The starting design is a nanobody that sits across the strands and a neighbouring helix of its target, a bacterial TfoX N-terminal domain-containing protein. Every structure and outcome described here is computed, not measured.

Target sequence: MEGQTDVEEKKMFGGLCFMVNGKMCVCVRTDEIMCRLDPETFESILSKKKARPMIHNGHLMKGFVFVNEEDIKTKKEMEYWIQLSLEYNKKAPSTKKKAKKTSQKKPGKK

Starting nanobody: QVQLVESGGGLVQAGGSLRLSCAASGSISSYAAAGWYRQAPGKQRELVAAILSRDYIMYADSVKGRFTLSRDNAKNTVYLQMNSLKPEDTAVYYCNVYRDRQYWGQGTQVTVSS

Modelled complex:
């Protein structure tokens, strides 16, 4: 079945999350975005870029990263994060209700 | 506190074009997302296009290549240029912006006849 609704939105994580093919891809908030990246490679990206991992109830949520809007200066930098999220989205496990729903919780302010 | 004024809807024949406008009462560039949604009778509302920070744009698959979303920050206005319209595009189109919550316009009807 081809994806008739390949992008939709849901209010979650204290922001507006864009679901691609039923899987969370990127969430926008007032001051930051949250990206769902490949859980096997996201730590390498964190070592190179100003971003931080998502921690929920003391547990690392592998693949989920927050990026402050102030650290995304250009459209090209925004495209970088979105394309990483879209690349993982193509191979992430597909379920109609697979969006990870966690409490709205930031691991401290920057 | 945010007011959105939509215009540009109407009746058009298949293959035609329309341009929707949405003027916001505040600074459009301060929103994390702005864009257009649509709802046809008996269907759920669906995203058409959204513009994010730094002018990154996401489109619904059904409108890619036919619709173009843009914004004019000086006029606090978001535009949806709709080309090659099909009867399946018939719907009420809603402007939406997001910062702390979603704010909606009242909607503008687009009707595409064959």
């Amino acid at each position: 079945m081809e994806g008739q609704t390949d992008v939709e939105e849901k209010k979650m994580f204290g922001g507006l999350c864009f679901m691609v093919n039923g899987k969370m891809c990127v969430c926008v908030r007032t001051d930051e975005i949250m990206c769902r990246l490949d859980p096997e490679t996201f730590e390498s990206i964190l070592s190179k870029k100003k971003a931080r991992p998502m921690i929920h109830n003391g547990h690392l949520m592998k693949g989920f990263v927050f990026v402050n809007e102030e650290d995304i200066k250009t459209k090209k930098e925004m495209e970088y994060w979105i394309q990483l999220s879209l690349e993982y989205n193509k191979k992430a496990p597909s379920t109609k209700k697979k969006a990870k729903k966690t409490s709205q919780k930031k691991p401290g302010k920057k | 506190q945010v007011q959105l004024v939509e215009s540009g809807g109407g009746l058009v024949q298949a293959g035609g074009s329309l341009r929707l406008s949405c003027a916001a009462s505040g600074s459009i560039s301060s929103y994390a997302a702005a864009g257009w949604y649509r709802q046809a009778p008996g269907k759920q509302r669906e995203l058409v296009a959204a513009i994010l920070s730094r002018d990154y744009i996401m489109y619904a698959d059904s409108v890619k290549g036919r619709f173009t979303l843009s914004r004019d920050n000086a006029k606090n206005t978001v535009y949806l240029q709709m080309n090659s319209l099909k009867p399946e595009d018939t719907a009420v189109y809603y402007c939406n912006v997001y910062r702390d919550r979603q704010y909606w316009g009242q909607g503008t009807q687009v009707t595409v006849s064959s």

Numbering is sequential along each chain, with no antibody scheme, and residues belong to the binder unless marked as the target's. In CDR2, Ala50, Leu52 and Met58 gather around target Phe18, joined by framework Leu47. Ser53 and Arg54 bond to target Glu69, while Tyr56 lies along the helix carrying target Met78 and Ile82. Ala32 in CDR1 touches target Val28, Tyr98 and Gln102 in CDR3 cover target Leu16, and framework Tyr37 and Arg45 meet target Glu9. Each variant is made from and compared with the reference, the best design so far.

What does A34M/D55G do, given that framework Ala34 has no stable target contact and Asp55 in CDR2 only grazes target Lys75?

Result: Predicted binding is essentially unchanged, and the starting design remains the reference. Neither new residue adds a contact, although the pose shifts and Tyr37 moves from target Glu9 to target Val7.

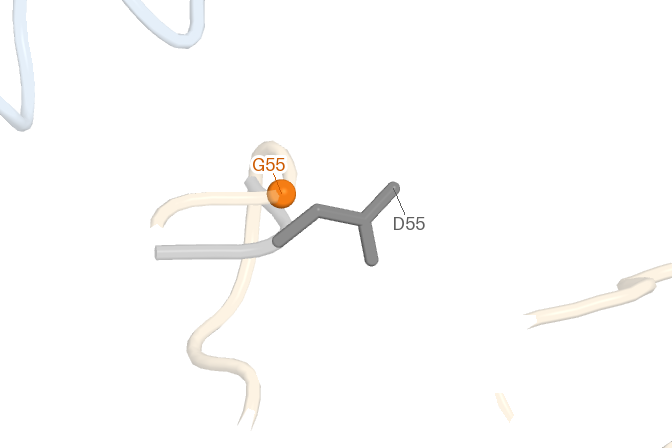
D55G, with no target residue near enough to draw; close-ups show old side chains in gray, new ones in orange and target residues in blue. Each close-up shows one of several predicted models, with close polar atoms joined by dashes; some don't hold up in repeat predictions, and the text doesn't count them.

Neither Ala34 nor Arg101 in CDR3 touches the target consistently. How does A34L/R101E fare?

Result: Predicted affinity is higher, and this variant becomes the reference. Leu34 makes no steady contact, Glu101 brushes target Lys11, and Ser53 now rests against target Glu69 and Met78. An acid may suit the nearby lysine better than arginine does, but the mutations cannot be credited separately.

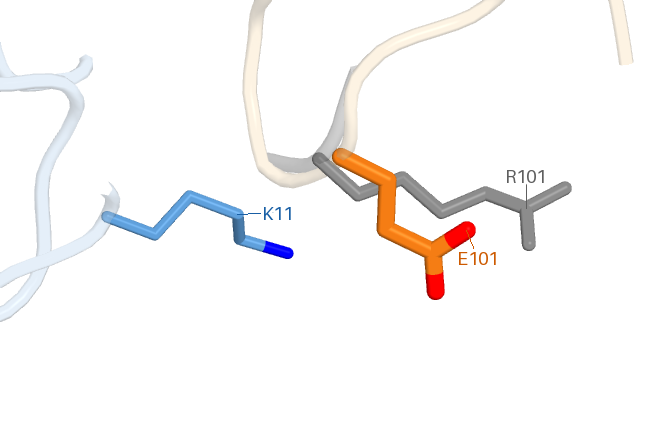
R101E beside target Lys11.

Ser53 hydrogen-bonds to target Glu69 and touches target Met78, while Asp100 in CDR3 hydrogen-bonds to target Thr30. What follows from S53N/D100W?

Result: Predicted affinity decreases. Asn53 still touches target Glu69 and Trp100 leans on target Thr30, but both hydrogen bonds disappear, as does position 53's contact with the methionine. The larger side chains seem to offer little in return.

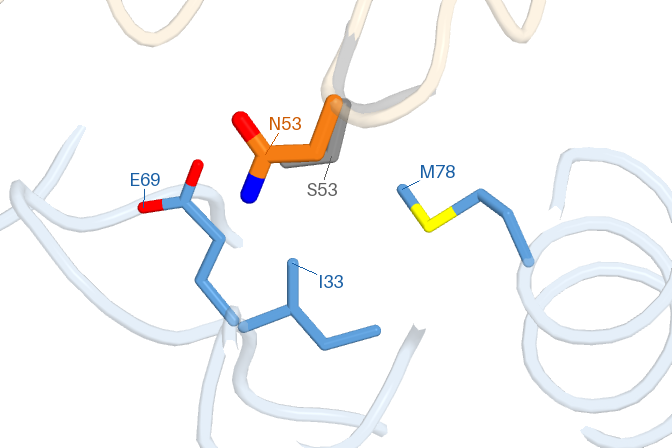
S53N with target Ile33, Glu69 and Met78.

What about A32P/S53L, which replaces both the alanine on target Val28 and the serine bonded to target Glu69?

Result: The predicted effect is positive, and both mutations join the reference. Pro32 stays on target Val28, while Leu53 gives up the hydrogen bond and fits against target Ile33, Glu69 and Met78. Arg99 gains a salt bridge to target Asp31, and Leu52 leaves target Val28. Leucine plausibly fills a partly hydrophobic patch, and proline may stiffen CDR1.

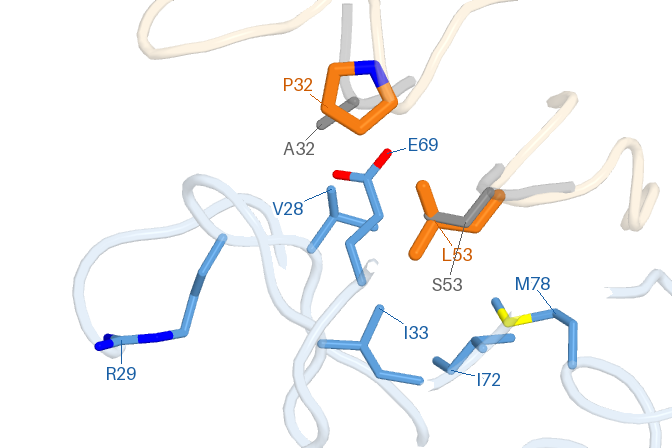
A32P/S53L among target Val28, Arg29, Ile33, Glu69, Ile72 and Met78.

Asp55 skims target Lys75, and Gln102 rests on target Leu16. What is the effect of D55L/Q102H?

Result: Predicted binding is greatly reduced. His102 keeps the old contact, and Leu55 reaches target Ile72, Thr74 and Met78. However, the binder moves and Arg54 loses its hydrogen bonds to the backbone of target Glu69 and Ile72, suggesting that the leucine competes for the arginine's site.

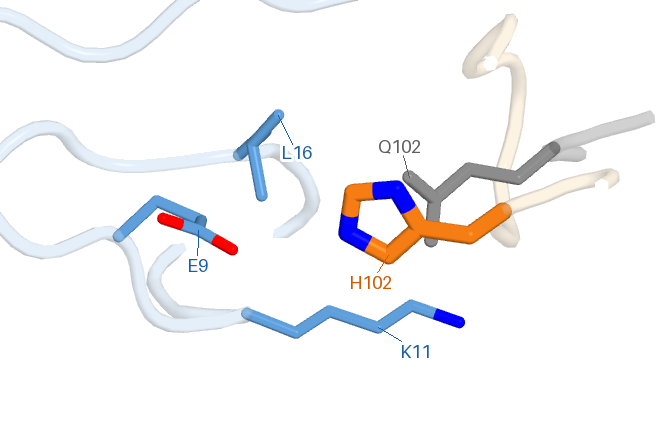
Q102H near target Glu9, Lys11 and Leu16.

With Leu53 against target Ile33, Glu69 and Met78, and Asp55 at the edge of target Lys75, how does L53F/D55L compare?

Result: Predicted affinity is lower. Phe53 adds contacts with target Val28 and Glu32, and Leu55 meets target Thr74 and Met78. Again the pose changes and Arg54 loses its backbone bonds, which casts suspicion on the shared mutation, D55L.

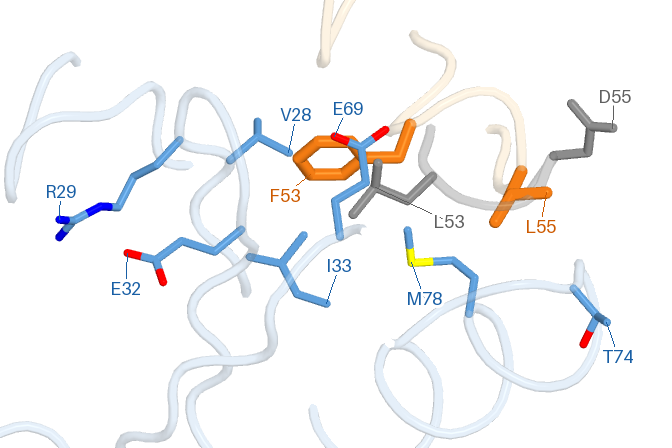
L53F/D55L with target Val28, Glu32, Ile33, Glu69, Thr74 and Met78.

Leu52 touches target Phe18 and Met78, and Tyr56 lies over target Met78, Glu79 and Ile82. What happens with L52F/Y56H?

Result: The pair is predicted to be very harmful. Phe52 contacts target Phe18, Val26, Val28 and Ile82, and His56 hydrogen-bonds to target Glu79. Meanwhile Leu53 stops touching target Glu69, and Arg54 loses its bond to that residue's backbone. The changed side-chain shapes may unseat the loop between them.

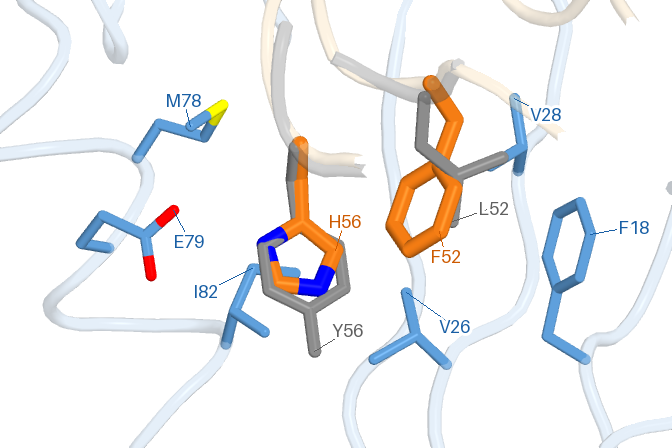
L52F/Y56H near target Phe18, Val26, Val28, Met78, Glu79 and Ile82, with the old binder laid onto the new pose.

Y56K/M58A replaces the tyrosine on the target's helix and the methionine on target Phe18. What is the outcome?

Result: Predicted affinity decreases sharply. The binder cannot be placed reliably, so no new contacts can be described. Removing an aromatic ring and trimming the methionine probably sacrifices too much hydrophobic packing.

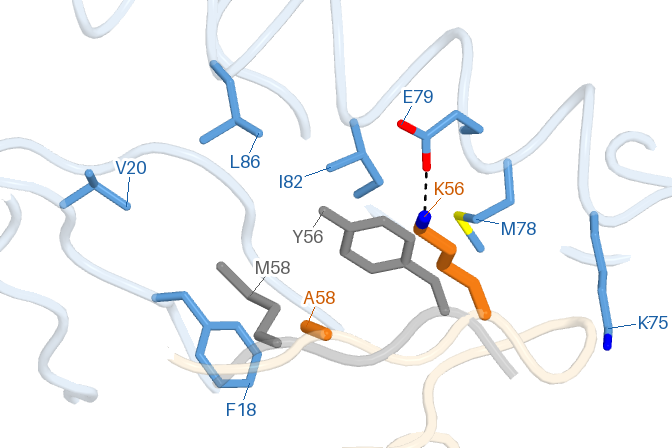
Y56K/M58A with target residues including Phe18, Met78, Glu79 and Ile82.

Leu53 touches target Ile33, Glu69 and Met78. Arg54 forms a salt bridge with target Glu69, bonds to the target's backbone and runs along target Ile72 to Lys75 and Met78. What does L53R/R54V bring?

Result: The predicted effect is negative. Arg53 takes over the salt bridge and bonds to the backbone of target Arg29 and Thr30. Val54 keeps the packing, but its side chain cannot hydrogen-bond. Relocating the charge apparently fails to replace the leucine's hydrophobic contacts and the original backbone bonds.

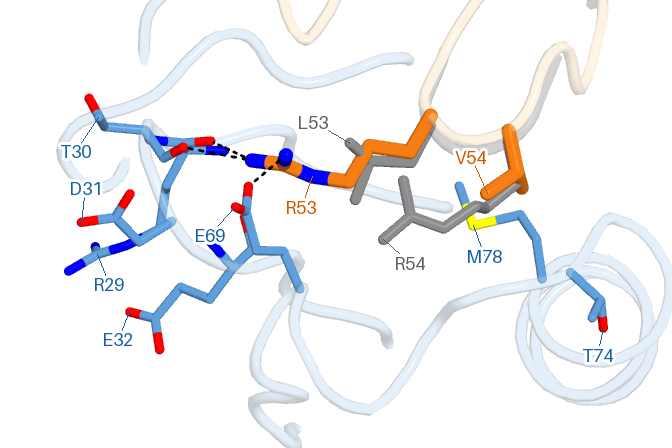
L53R/R54V near target Arg29, Thr30, Glu69, Thr74 and Met78, with the old binder superimposed on the new pose.

How does R54Y/E101Q fare, replacing the arginine paired with target Glu69 and the glutamate that brushes target Lys11?

Result: Predicted binding is reduced. Tyr54 bonds to the backbone of target Ile72 and Lys73 but makes no salt bridge, Gln101 has no lasting contact, and Tyr56 leaves target Met78. The bulky ring, the lost charges or both could be responsible.

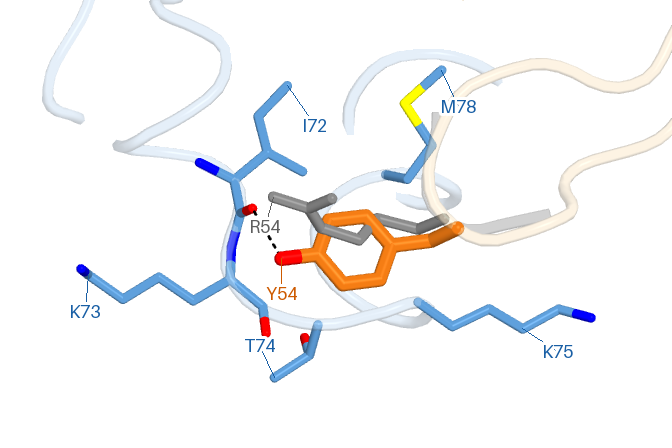
R54Y beside target Ile72 to Lys75 and Met78, with the old binder overlaid on the new pose.

Tyr98 covers target Gly15, Leu16 and Val28, and Glu101 lies near target Lys11. What comes of Y98T/E101G?

Result: Predicted affinity is much lower. Thr98 no longer reaches target Val28, Gly101 has no stable partner, and the shifted pose lacks the salt bridge between Arg99 and target Asp31. A smaller side chain and a flexible glycine may leave CDR3 poorly supported.

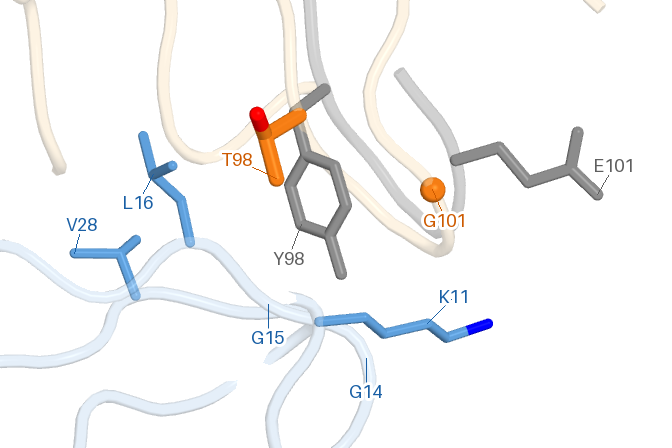
Y98T/E101G with target Lys11, Gly14, Gly15, Leu16 and Val28.

Ala50 sits against target Phe18, and Arg54 bonds to target Glu69 and Ile72. What does A50M/R54I do?

Result: This variant is predicted to be harmful. Met50 hardly reaches target Phe18 despite its length, and Ile54 only leans on target Thr74, Lys75 and Met78. The binder shifts, breaking CDR3's bonds to target Thr30 and Asp31. Crowding at 50 and lost polar bonds at 54 are both plausible causes.

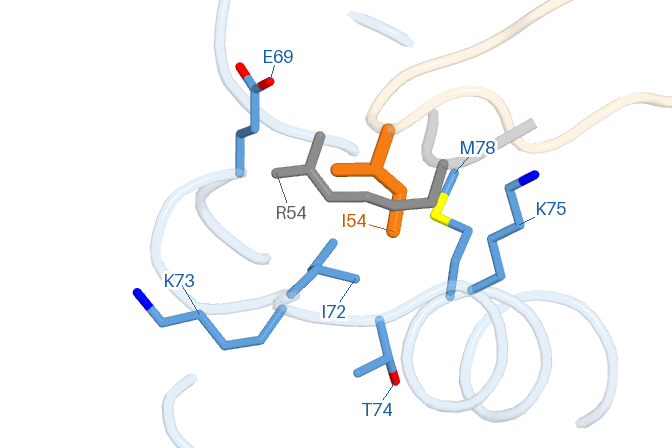
R54I with target Glu69, Ile72 to Lys75 and Met78.

Starting from those same contacts of Ala50 and Arg54, what about A50M/R54E?

Result: The predicted effect is strongly negative. Met50 again only grazes target Phe18, the pose moves, and the same CDR3 bonds break. Glu54 lies close to target Glu69. Since only position 54 differs from the previous variant, repulsion between these acids probably contributes to the larger loss.

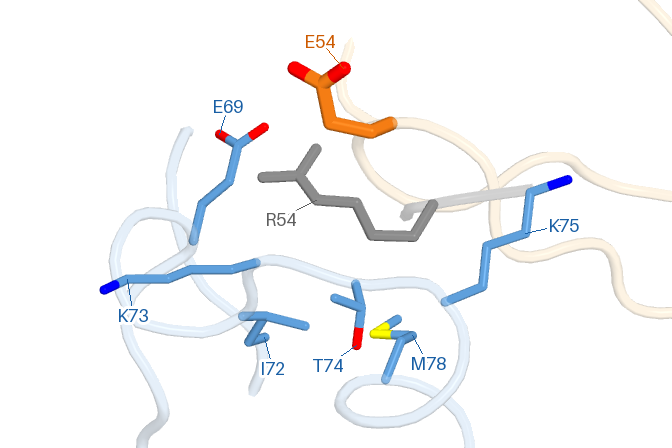
R54E with target Glu69, Ile72 to Lys75 and Met78.

Leu52 spans target Phe18 and Met78, and Tyr56 meets target Met78, Glu79 and Ile82. How does L52I/Y56F compare?

Result: Predicted affinity decreases greatly. Ile52 trades target Met78 for target Val28, and Phe56 loses target Glu79. Arg54 also loses a backbone bond and its packing against target Ile72 and Thr74. Although both mutations are conservative, leucine's shape or tyrosine's hydroxyl may be needed to position CDR2.

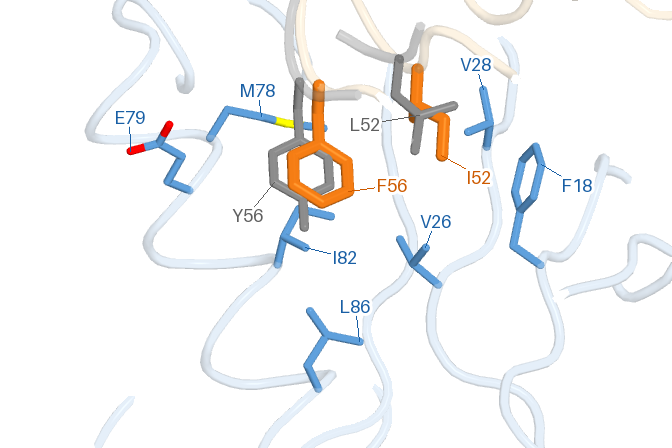
L52I/Y56F among target residues including Phe18, Val28, Met78, Glu79 and Ile82.

What follows when L52F/Y98F replaces the leucine on target Phe18 and Met78 and the tyrosine on target Gly15, Leu16 and Val28?

Result: Predicted binding is sharply reduced. Phe52 swaps target Met78 for target Val28, which Phe98 leaves for target Lys11. In the altered pose, Arg54 loses some packing and framework Glu46 approaches the like-charged target Asp6. Each replacement of Leu52 has lost its methionine contact, suggesting that this contact matters, though none was tested alone.

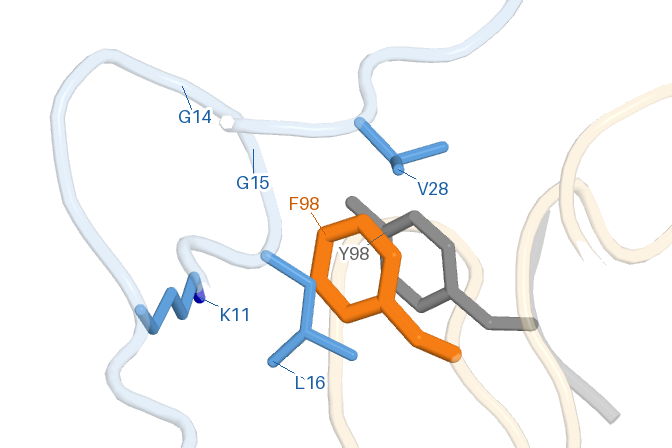
Y98F with target Lys11, Gly14, Gly15, Leu16 and Val28.

Arg54 bonds to target Glu69 and Ile72, and Asp100 to target Thr30. What is the effect of R54H/D100T?

Result: The pair is predicted to be harmless but brings no clear gain, so the reference stays. His54 keeps the packing and the backbone bond to target Ile72, while Thr100 touches target Thr30 without a hydrogen bond. The salt bridge at 54 thus seems dispensable when a compact polar side chain fits the site.

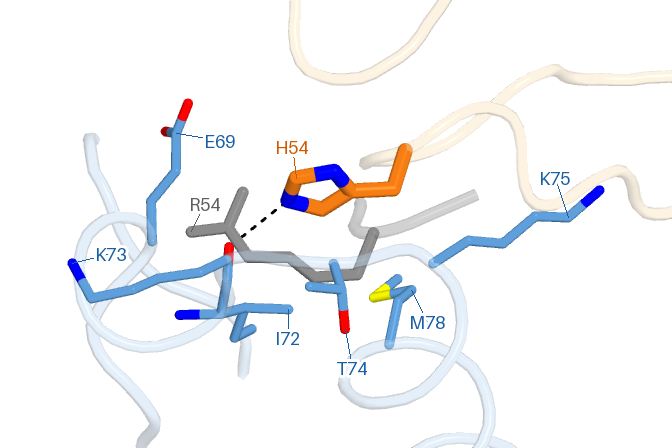
R54H with target Glu69, Ile72 to Lys75 and Met78.

The best design overall is A32P/A34L/S53L/R101E, with a confidently modelled interface and much higher predicted affinity than the start.

Final sequence: QVQLVESGGGLVQAGGSLRLSCAASGSISSYPALGWYRQAPGKQRELVAAILLRDYIMYADSVKGRFTLSRDNAKNTVYLQMNSLKPEDTAVYYCNVYRDEQYWGQGTQVTVSS

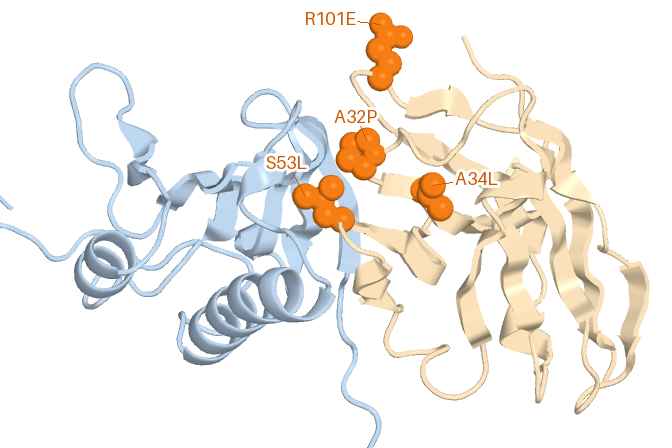
The final complex, with the target in pale blue, the binder in pale orange and side chains that differ from the start as orange spheres.

For this target, the predictions favor a closely fitted CDR2: small Ala50 with Leu52 and Met58 around target Phe18, leucine at 53 against target Ile33 and Met78, and tyrosine at 56 on the helix. Position 54 does best with arginine or histidine, which both lie along the target's loop and bond to its backbone. Around this core, the favored design has Pro32 and Tyr98 on target Val28, Arg99 paired with target Asp31, Glu101 near target Lys11, and Leu34 outside the interface. Because mutations came in pairs, these individual preferences are inferences.

The predictions argue against an acid or a purely hydrophobic side chain at 54, leucine at 55, and reshaping positions 52, 56 or 98. New contacts are not expected to help when they come at the expense of the fit of CDR2.